# Designing a minibinder against a Moraxellaceae hydrolase

The target was an alpha/beta fold hydrolase from Moraxellaceae, and the starting design was an 80-residue helical minibinder. All structures and binding effects described here were computed, not measured.

Target sequence: MADQLIQGNAGSLQIRPVWQESDAIAVICHPHPLMGGTMDNKVVTTLARFFRNSGISVVIFNFRGVGTSTGVHAQGVGEIEDLISVLDWIADQSTARKLYIAGFSFGGYIAAAGFSQLMQYNPHQFVLQKLYLVAPAVKNYPMGDLVLPDDTFVMVGAEDEVVPPQDIIDWANTRNFDLAVIAGSGHFFHGHLPDIGSQLESRFP

Starting design: LTVDELMALNDAQIADLLANHQDELKEAIENMTPAEHKRLLAHLSAGPSPAFFALAEFVSEYKYKVHMKDFGISPDDDDQ

Structure prediction before any mutation:
Amino acid sequence: MADQLIQGNAGSLQIRPVWQESDAIAVICHPHPLMGGTMDNKVVTTLARFFRNSGISVVIFNFRGVGTSTGVHAQGVGEIEDLISVLDWIADQSTARKLYIAGFSFGGYIAAAGFSQLMQYNPHQFVLQKLYLVAPAVKNYPMGDLVLPDDTFVMVGAEDEVVPPQDIIDWANTRNFDLAVIAGSGHFFHGHLPDIGSQLESRFP
Amino acid sequence: LTVDELMALNDAQIADLLANHQDELKEAIENMTPAEHKRLLAHLSAGPSPAFFALAEFVSEYKYKVHMKDFGISPDDDDQ
Repeated sequence: MADQLIQGNAGSLQIRPVWQESDAIAVICHPHPLMGGTMDNKVVTTLARFFRNSGISVVIFNFRGVGTSTGVHAQGVGEIEDLISVLDWIADQSTARKLYIAGFSFGGYIAAAGFSQLMQYNPHQFVLQKLYLVAPAVKNYPMGDLVLPDDTFVMVGAEDEVVPPQDIIDWANTRNFDLAVIAGSGHFFHGHLPDIGSQLESRFP
Repeated sequence: LTVDELMALNDAQIADLLANHQDELKEAIENMTPAEHKRLLAHLSAGPSPAFFALAEFVSEYKYKVHMKDFGISPDDDDQ
């Protein structure tokens, strides 16, 4: 599965599709570029492995200015456009329309914002399946006004030292979202990556 | 570069630090006591700033990498 470059609004975007014989696709958003976040982040690849092992197609990609993607980091605005560009490309390359979106940290915000936009404008007629948010940056980006599906699943480490777990717990509870709190886990889930898959298993058809 | 100095930075200074001065930041993290590290992360995580957030992620992940090197454990141990 070779990396490809596709057209985005700020230049090229590096993507890594894994196609399967399925009518479903998962797209996964990576964490903040300034801390070194890429599509190869271990939370991202753990999510990708879960969806791949579940038998659906998976696309991971690098936001603008990351890896071989061109352009510069756009503070959460242009990166939503990057996700939309990846979805446009998927719709051109595949007839699959059942769509899952997941994101980690900064990528949690982008995943949520993109999913919310699709709920209002869905030109490719994706059948929106589920949104999965791992340690989303709920205080640092404008999450509060997003219209999101009621069955959104949220996950956070109980010892998250970057995004206070109570901020995520309060946000998820206010929205009445399904929430898992992973005992002993920090922000990057070191030593707890298998727990991510375990929690998704009961939240994936 | 000290924890008090890091805690005094504004958003633009943090962005410059992450983009252009990572070696200096890494050295500061390597020299922090556990108490200083905890105090810095508490400061960075308390506010809504995207710049504070990016710095907190860097500090947390780099400290983990230093910890793994100190125990001789491969960063790939979670590929199981």

The binder rested mainly on target loops through its helix 5. There, Phe53 sat among the target's His32, Ser105, Phe106, Ala137, Asn140, Tyr141, Val162 and Val163. Further along, binder Glu57 hydrogen-bonded to target Ser105 and His187, Ser60 to target Glu161, and Glu61 to target His190. The binder backbone around the end of helix 4 bonded to target Lys139 and Asn140.

## 1. Positions 54 and 64

Changing alanine 54 to serine and tyrosine 64 to arginine, both in helix 5, was predicted to be deleterious. Ser54 hydrogen-bonded to target His32, where alanine had packed, and Arg64 added a hydrogen bond to the existing contact with target His190. However, binder Glu57 lost packing against target Met35 and His187, and a backbone bond to target Lys139 disappeared. Neither replacement could be blamed individually.

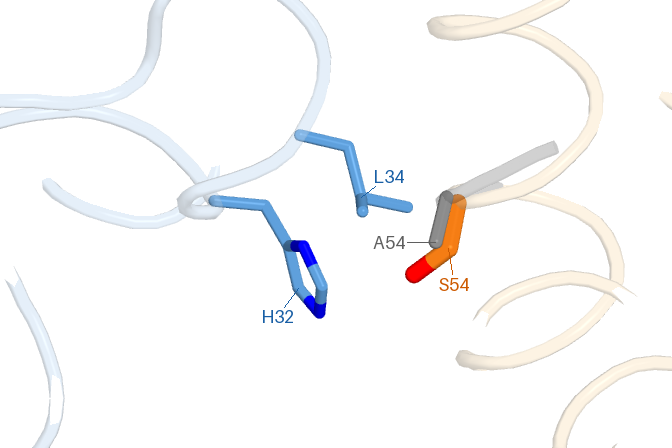
Alanine 54 to serine near target His32 and Leu34, with the old side chain gray, the new one orange and target residues blue. Throughout, dashed lines are the polar contacts of just the one model drawn; a bond that most other predictions lack is treated as absent in the text.

## 2. Positions 53 and 61

With phenylalanine 53 changed to tryptophan and glutamate 61 to alanine, the design ranked far lower. It could not be placed reliably on the target. Tryptophan may have overfilled the phenylalanine's pocket, while alanine could not reproduce glutamate's bond to target His190 or its reach toward Met35 and Phe188.

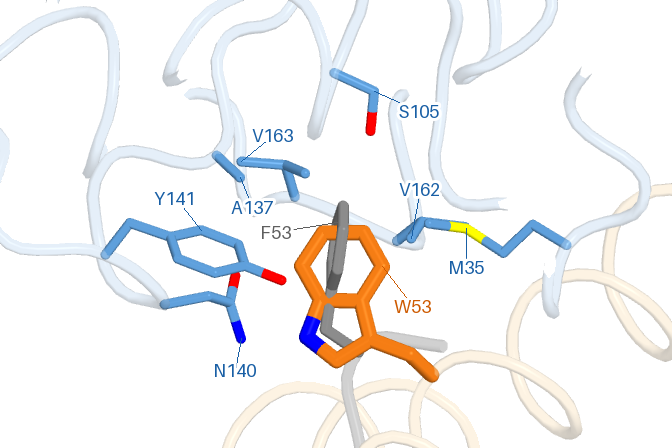
Phenylalanine 53 to tryptophan among target residues including Ser105, Tyr141 and Val162.

## 3. Positions 45 and 54

Replacing serine 45 with aspartate and alanine 54 with glycine was predicted to be strongly deleterious. No dependable binding mode emerged. Aspartate put a charge in helix 4 where serine had lain against target Pro164. Glycine removed the methyl group touching target His32 and may have loosened helix 5.

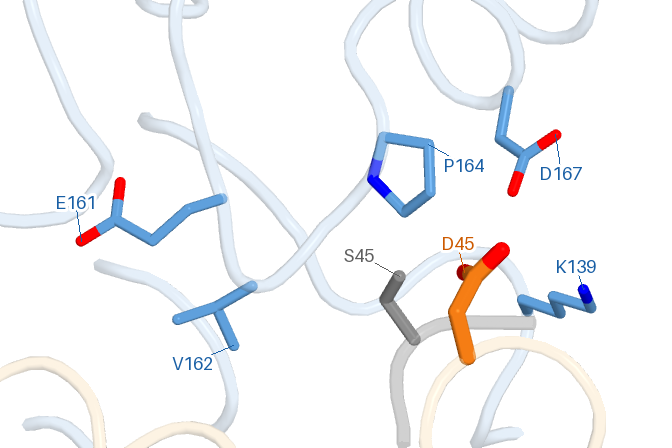
Serine 45 to aspartate near target Lys139, Glu161, Pro164 and Asp167.

## 4. Positions 57 and 61

Glutamate 57 to glutamine, together with glutamate 61 to aspartate, ranked far lower. The binder's placement became uncertain. Glutamine removed a charge beside target Ser105 and His187, and the shorter aspartate may have fallen short of target His190. Their separate effects were unknown.

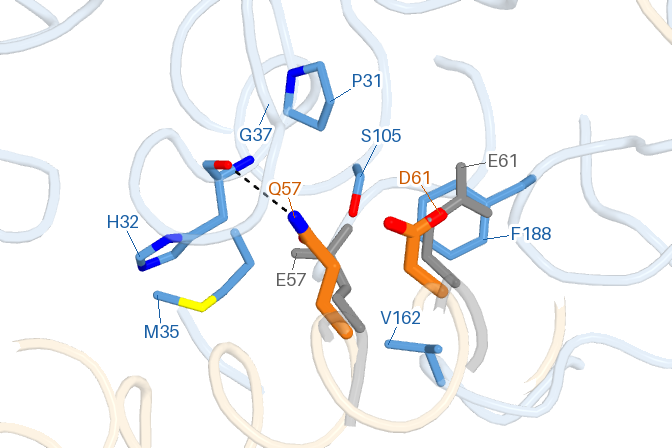
Glutamate 57 to glutamine and glutamate 61 to aspartate near target Met35, Ser105 and Phe188.

## 5. Position 57

Glutamate 57 to asparagine was predicted to be beneficial, and this design became the running best. Asn57 gave up the hydrogen bonds to target Ser105 and His187 and packed only against Phe188. Binder Tyr62 gained contact with target Met35, and Asp76 gained a backbone bond to target Lys42. Burying glutamate's charge may have cost more than its hydrogen bonds repaid.

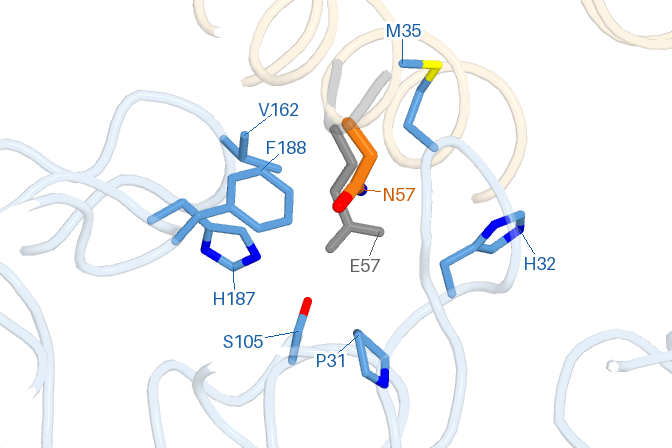
Glutamate 57 to asparagine beside target Ser105, His187 and Phe188.

## 6. Position 60

The design carrying serine 60 to aspartate ranked lower than the running best. Serine had hydrogen-bonded to target Glu161 from helix 5. Aspartate packed against target Val162 and Phe188 but brought its negative charge close to Glu161, a plausible source of repulsion.

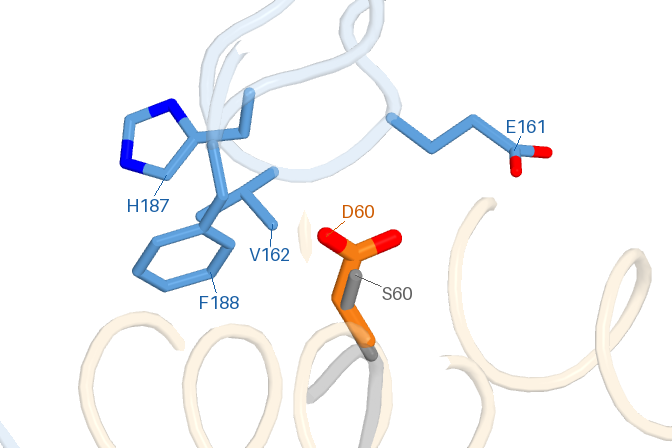
Serine 60 to aspartate beside target Glu161, Val162 and Phe188.

## 7. Positions 18 and 62

Leucine 18 to tyrosine in helix 2, with tyrosine 62 to leucine in helix 5, was predicted to be deleterious. The new side chains kept their respective target partners, Leu34 and Met35. Binder Glu61, however, lost contact with Met35, and Pro75 lost its backbone bond to target Lys42. The original shapes may have suited this hydrophobic patch better.

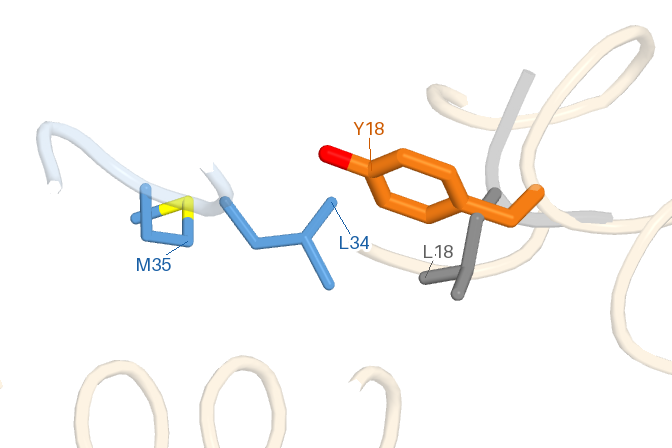
Leucine 18 to tyrosine near target Leu34 and Met35.

## 8. Position 19

Alanine 19 to glutamate was predicted to be neutral and was not kept. Neither side chain made lasting target contact from this helix 2 position, so the added charge probably faced solvent.

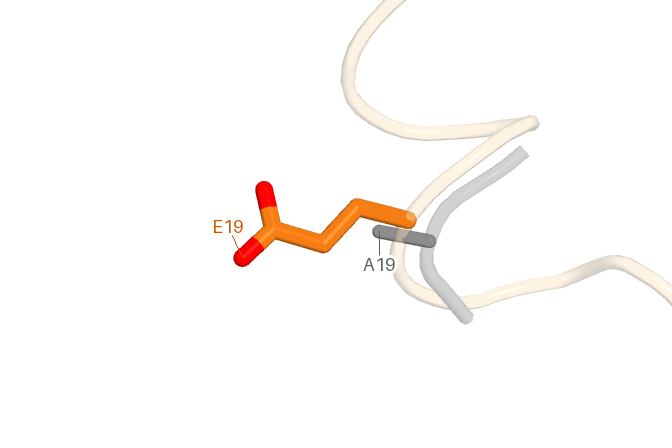
Alanine 19 to glutamate, with no target residue close enough to draw.

## 9. Position 60

Changing serine 60 to histidine sent the design far lower in rank. No reliable complex was obtained. An imidazole ring was probably too bulky for the space serine had occupied against target Glu161.

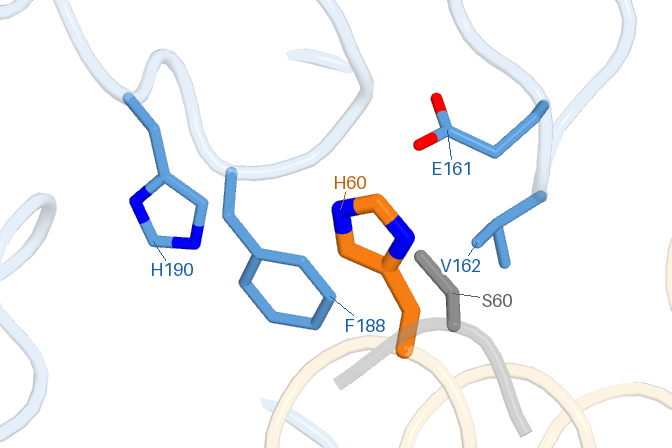
Serine 60 to histidine near target Glu161, Val162, Phe188 and His190.

## 10. Positions 52 and 71

With phenylalanine 52 changed to threonine and phenylalanine 71 to lysine, the design ranked higher and became the running best, retaining Asn57. Neither helix 5 phenylalanine had steadily touched the target. Thr52 only grazed target Asn140, and Lys71 stayed clear.

Nearby, binder Ser49 regained a backbone bond to Asn140 and Phe53 regained contact with target Ser105, while other backbone bonds to target Lys139 and Asn140 were lost. These exchanges did not clearly explain the gain. Removing unused hydrophobic groups may have helped, but neither replacement was tested alone.

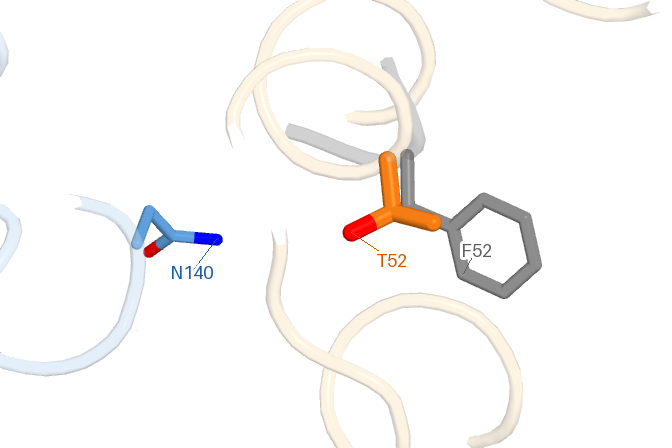
Phenylalanine 52 to threonine near target Asn140.

## 11. Positions 60 and 73

Serine 60 to aspartate, now paired with isoleucine 73 to arginine, was predicted to be neutral, leaving the running best unchanged. Asp60 again approached the like charge of target Glu161, while loop position 73 remained out of contact. The arginine or the updated background may have offset the earlier penalty, but the contacts did not show how.

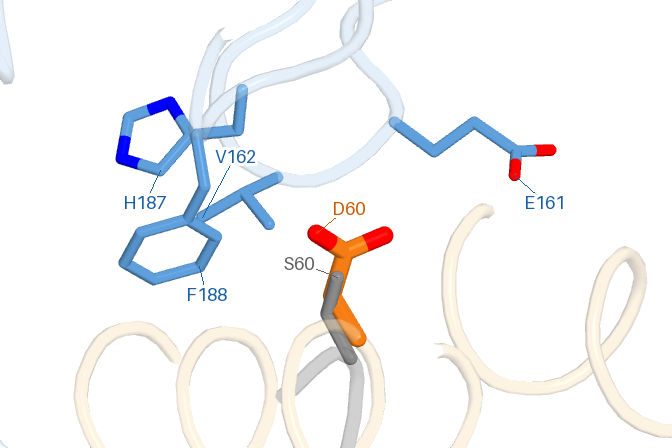
Serine 60 to aspartate near target Glu161, Val162, His187 and Phe188.

## 12. Positions 60 and 80

Serine 60 to alanine with glutamine 80 to isoleucine ranked about level with the running best and was not adopted. Alanine still packed against target Glu161, suggesting that small size mattered more than serine's hydrogen bond. At the binder's tail, glutamine had brushed target Gly191 through Pro194, and isoleucine brushed only Pro194.

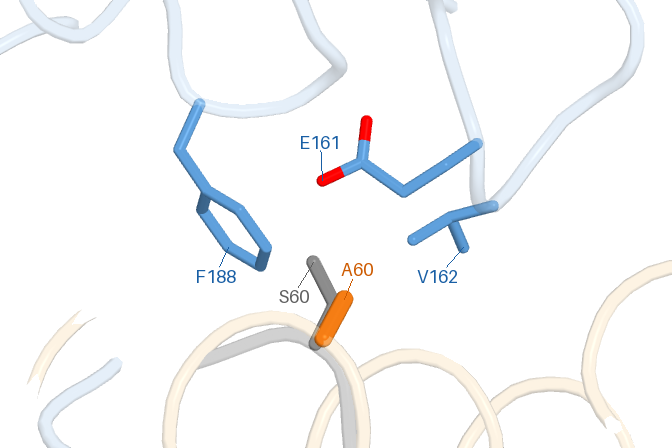
Serine 60 to alanine beside target Glu161, Val162 and Phe188.

## 13. Position 54

Alanine 54 to histidine was predicted to be deleterious. Histidine kept the packing against target His32 and added hydrogen bonds to it and to Tyr141, while binder Asp76 formed a salt bridge with target Lys42. These gains left the result unexplained, though burying a polar side chain here may have been costly.

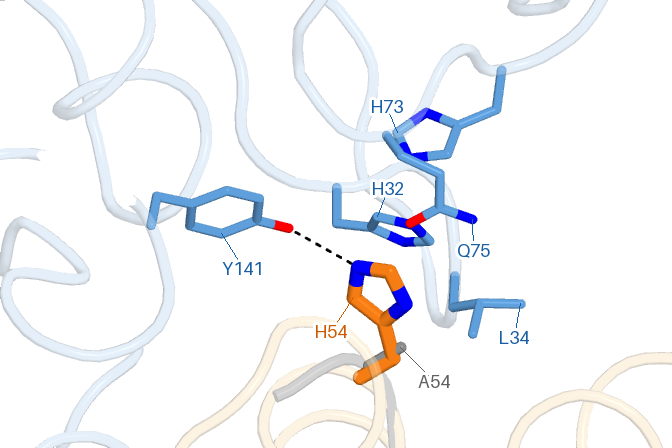
Alanine 54 to histidine near target His32, Leu34 and Tyr141.

## 14. Position 80

The rank hardly moved with glutamine 80 to arginine, and glutamine was retained. Arginine lost the faint contacts with target Gly191 through Pro194, suggesting that the terminal residue contributed little.

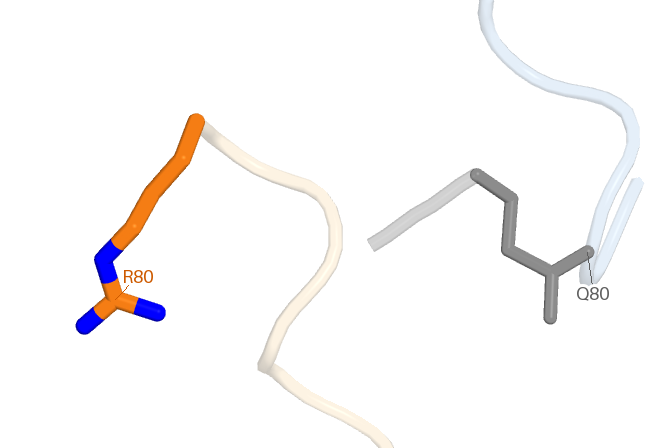
Glutamine 80 to arginine, with the old binder laid onto the new pose and no target residue close enough to draw.

## 15. Position 57

Asparagine 57 to leucine was predicted to be neutral, so asparagine stayed. Leucine kept contact with target Phe188 and also reached His32, Leu34 and Met35. Backbone bonds to target Lys139 and Asn140 formed, but binder Phe53 lost contact with target Ser105, and Phe58 with target Leu34. The gains and losses may have cancelled.

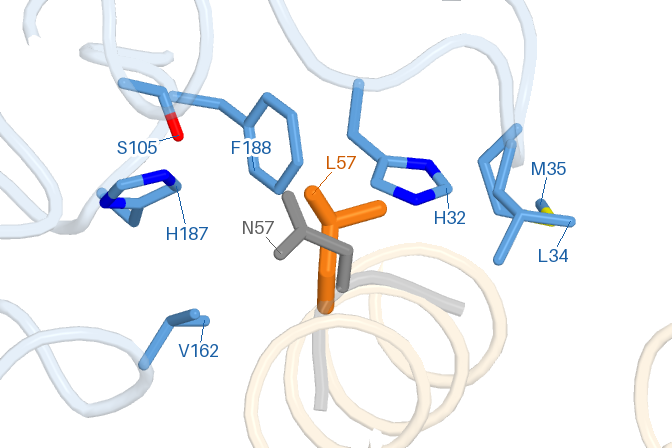
Asparagine 57 to leucine among target His32, Leu34, Met35 and Phe188.

## 16. Positions 53 and 56

Phenylalanine 53 to leucine with alanine 56 to valine ranked far lower. The binder shifted, and Leu53 touched only target Met35, abandoning the phenylalanine's pocket. Val56 packed against target Phe188, whereas alanine had grazed Val162. Leucine may have underfilled the pocket, or branched valine may have displaced helix 5.

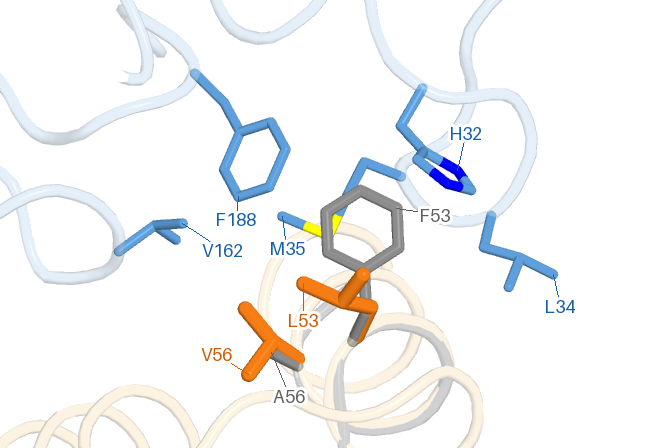
Phenylalanine 53 to leucine and alanine 56 to valine near target Met35, Val162 and Phe188, with the old binder laid onto the new pose.

## What this target wants from a binder

The best overall was design 10, which ranked higher than the start and had a confidently predicted interface. It carried glutamate 57 to asparagine, phenylalanine 52 to threonine and phenylalanine 71 to lysine.

Final design: LTVDELMALNDAQIADLLANHQDELKEAIENMTPAEHKRLLAHLSAGPSPATFALANFVSEYKYKVHMKDKGISPDDDDQ

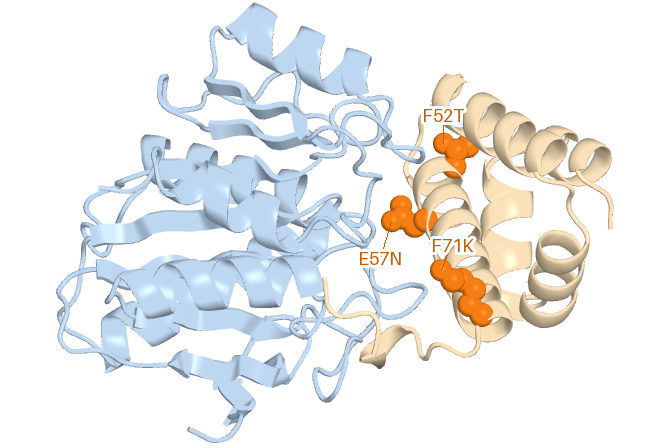
The whole final complex, with the target pale blue, the binder pale orange and side chains that differ from the start as orange spheres.

The predictions favored a helix anchored by Phe53 in the pocket lined by target His32, Phe106, Tyr141 and Val162, with Glu61 reaching target His190. Every design altering either binder residue ranked far lower, although each included a second replacement.

Around these, the predictions favored alanine at binder position 54, uncharged asparagine or leucine at 57, and small serine or alanine at 60. Binder Leu18, Phe58 and Tyr62 covered target Leu34 and Met35, while loop backbone atoms bonded to target Asn140 and Lys42. Polar residues at binder positions 52 and 71 were favored as a pair, and positions 19 and 80 tolerated change.

The predictions argued against bulk at binder position 60 and, less consistently, negative charge there. They also argued against adding polar groups at position 54, where extra hydrogen bonds came with a lower rank.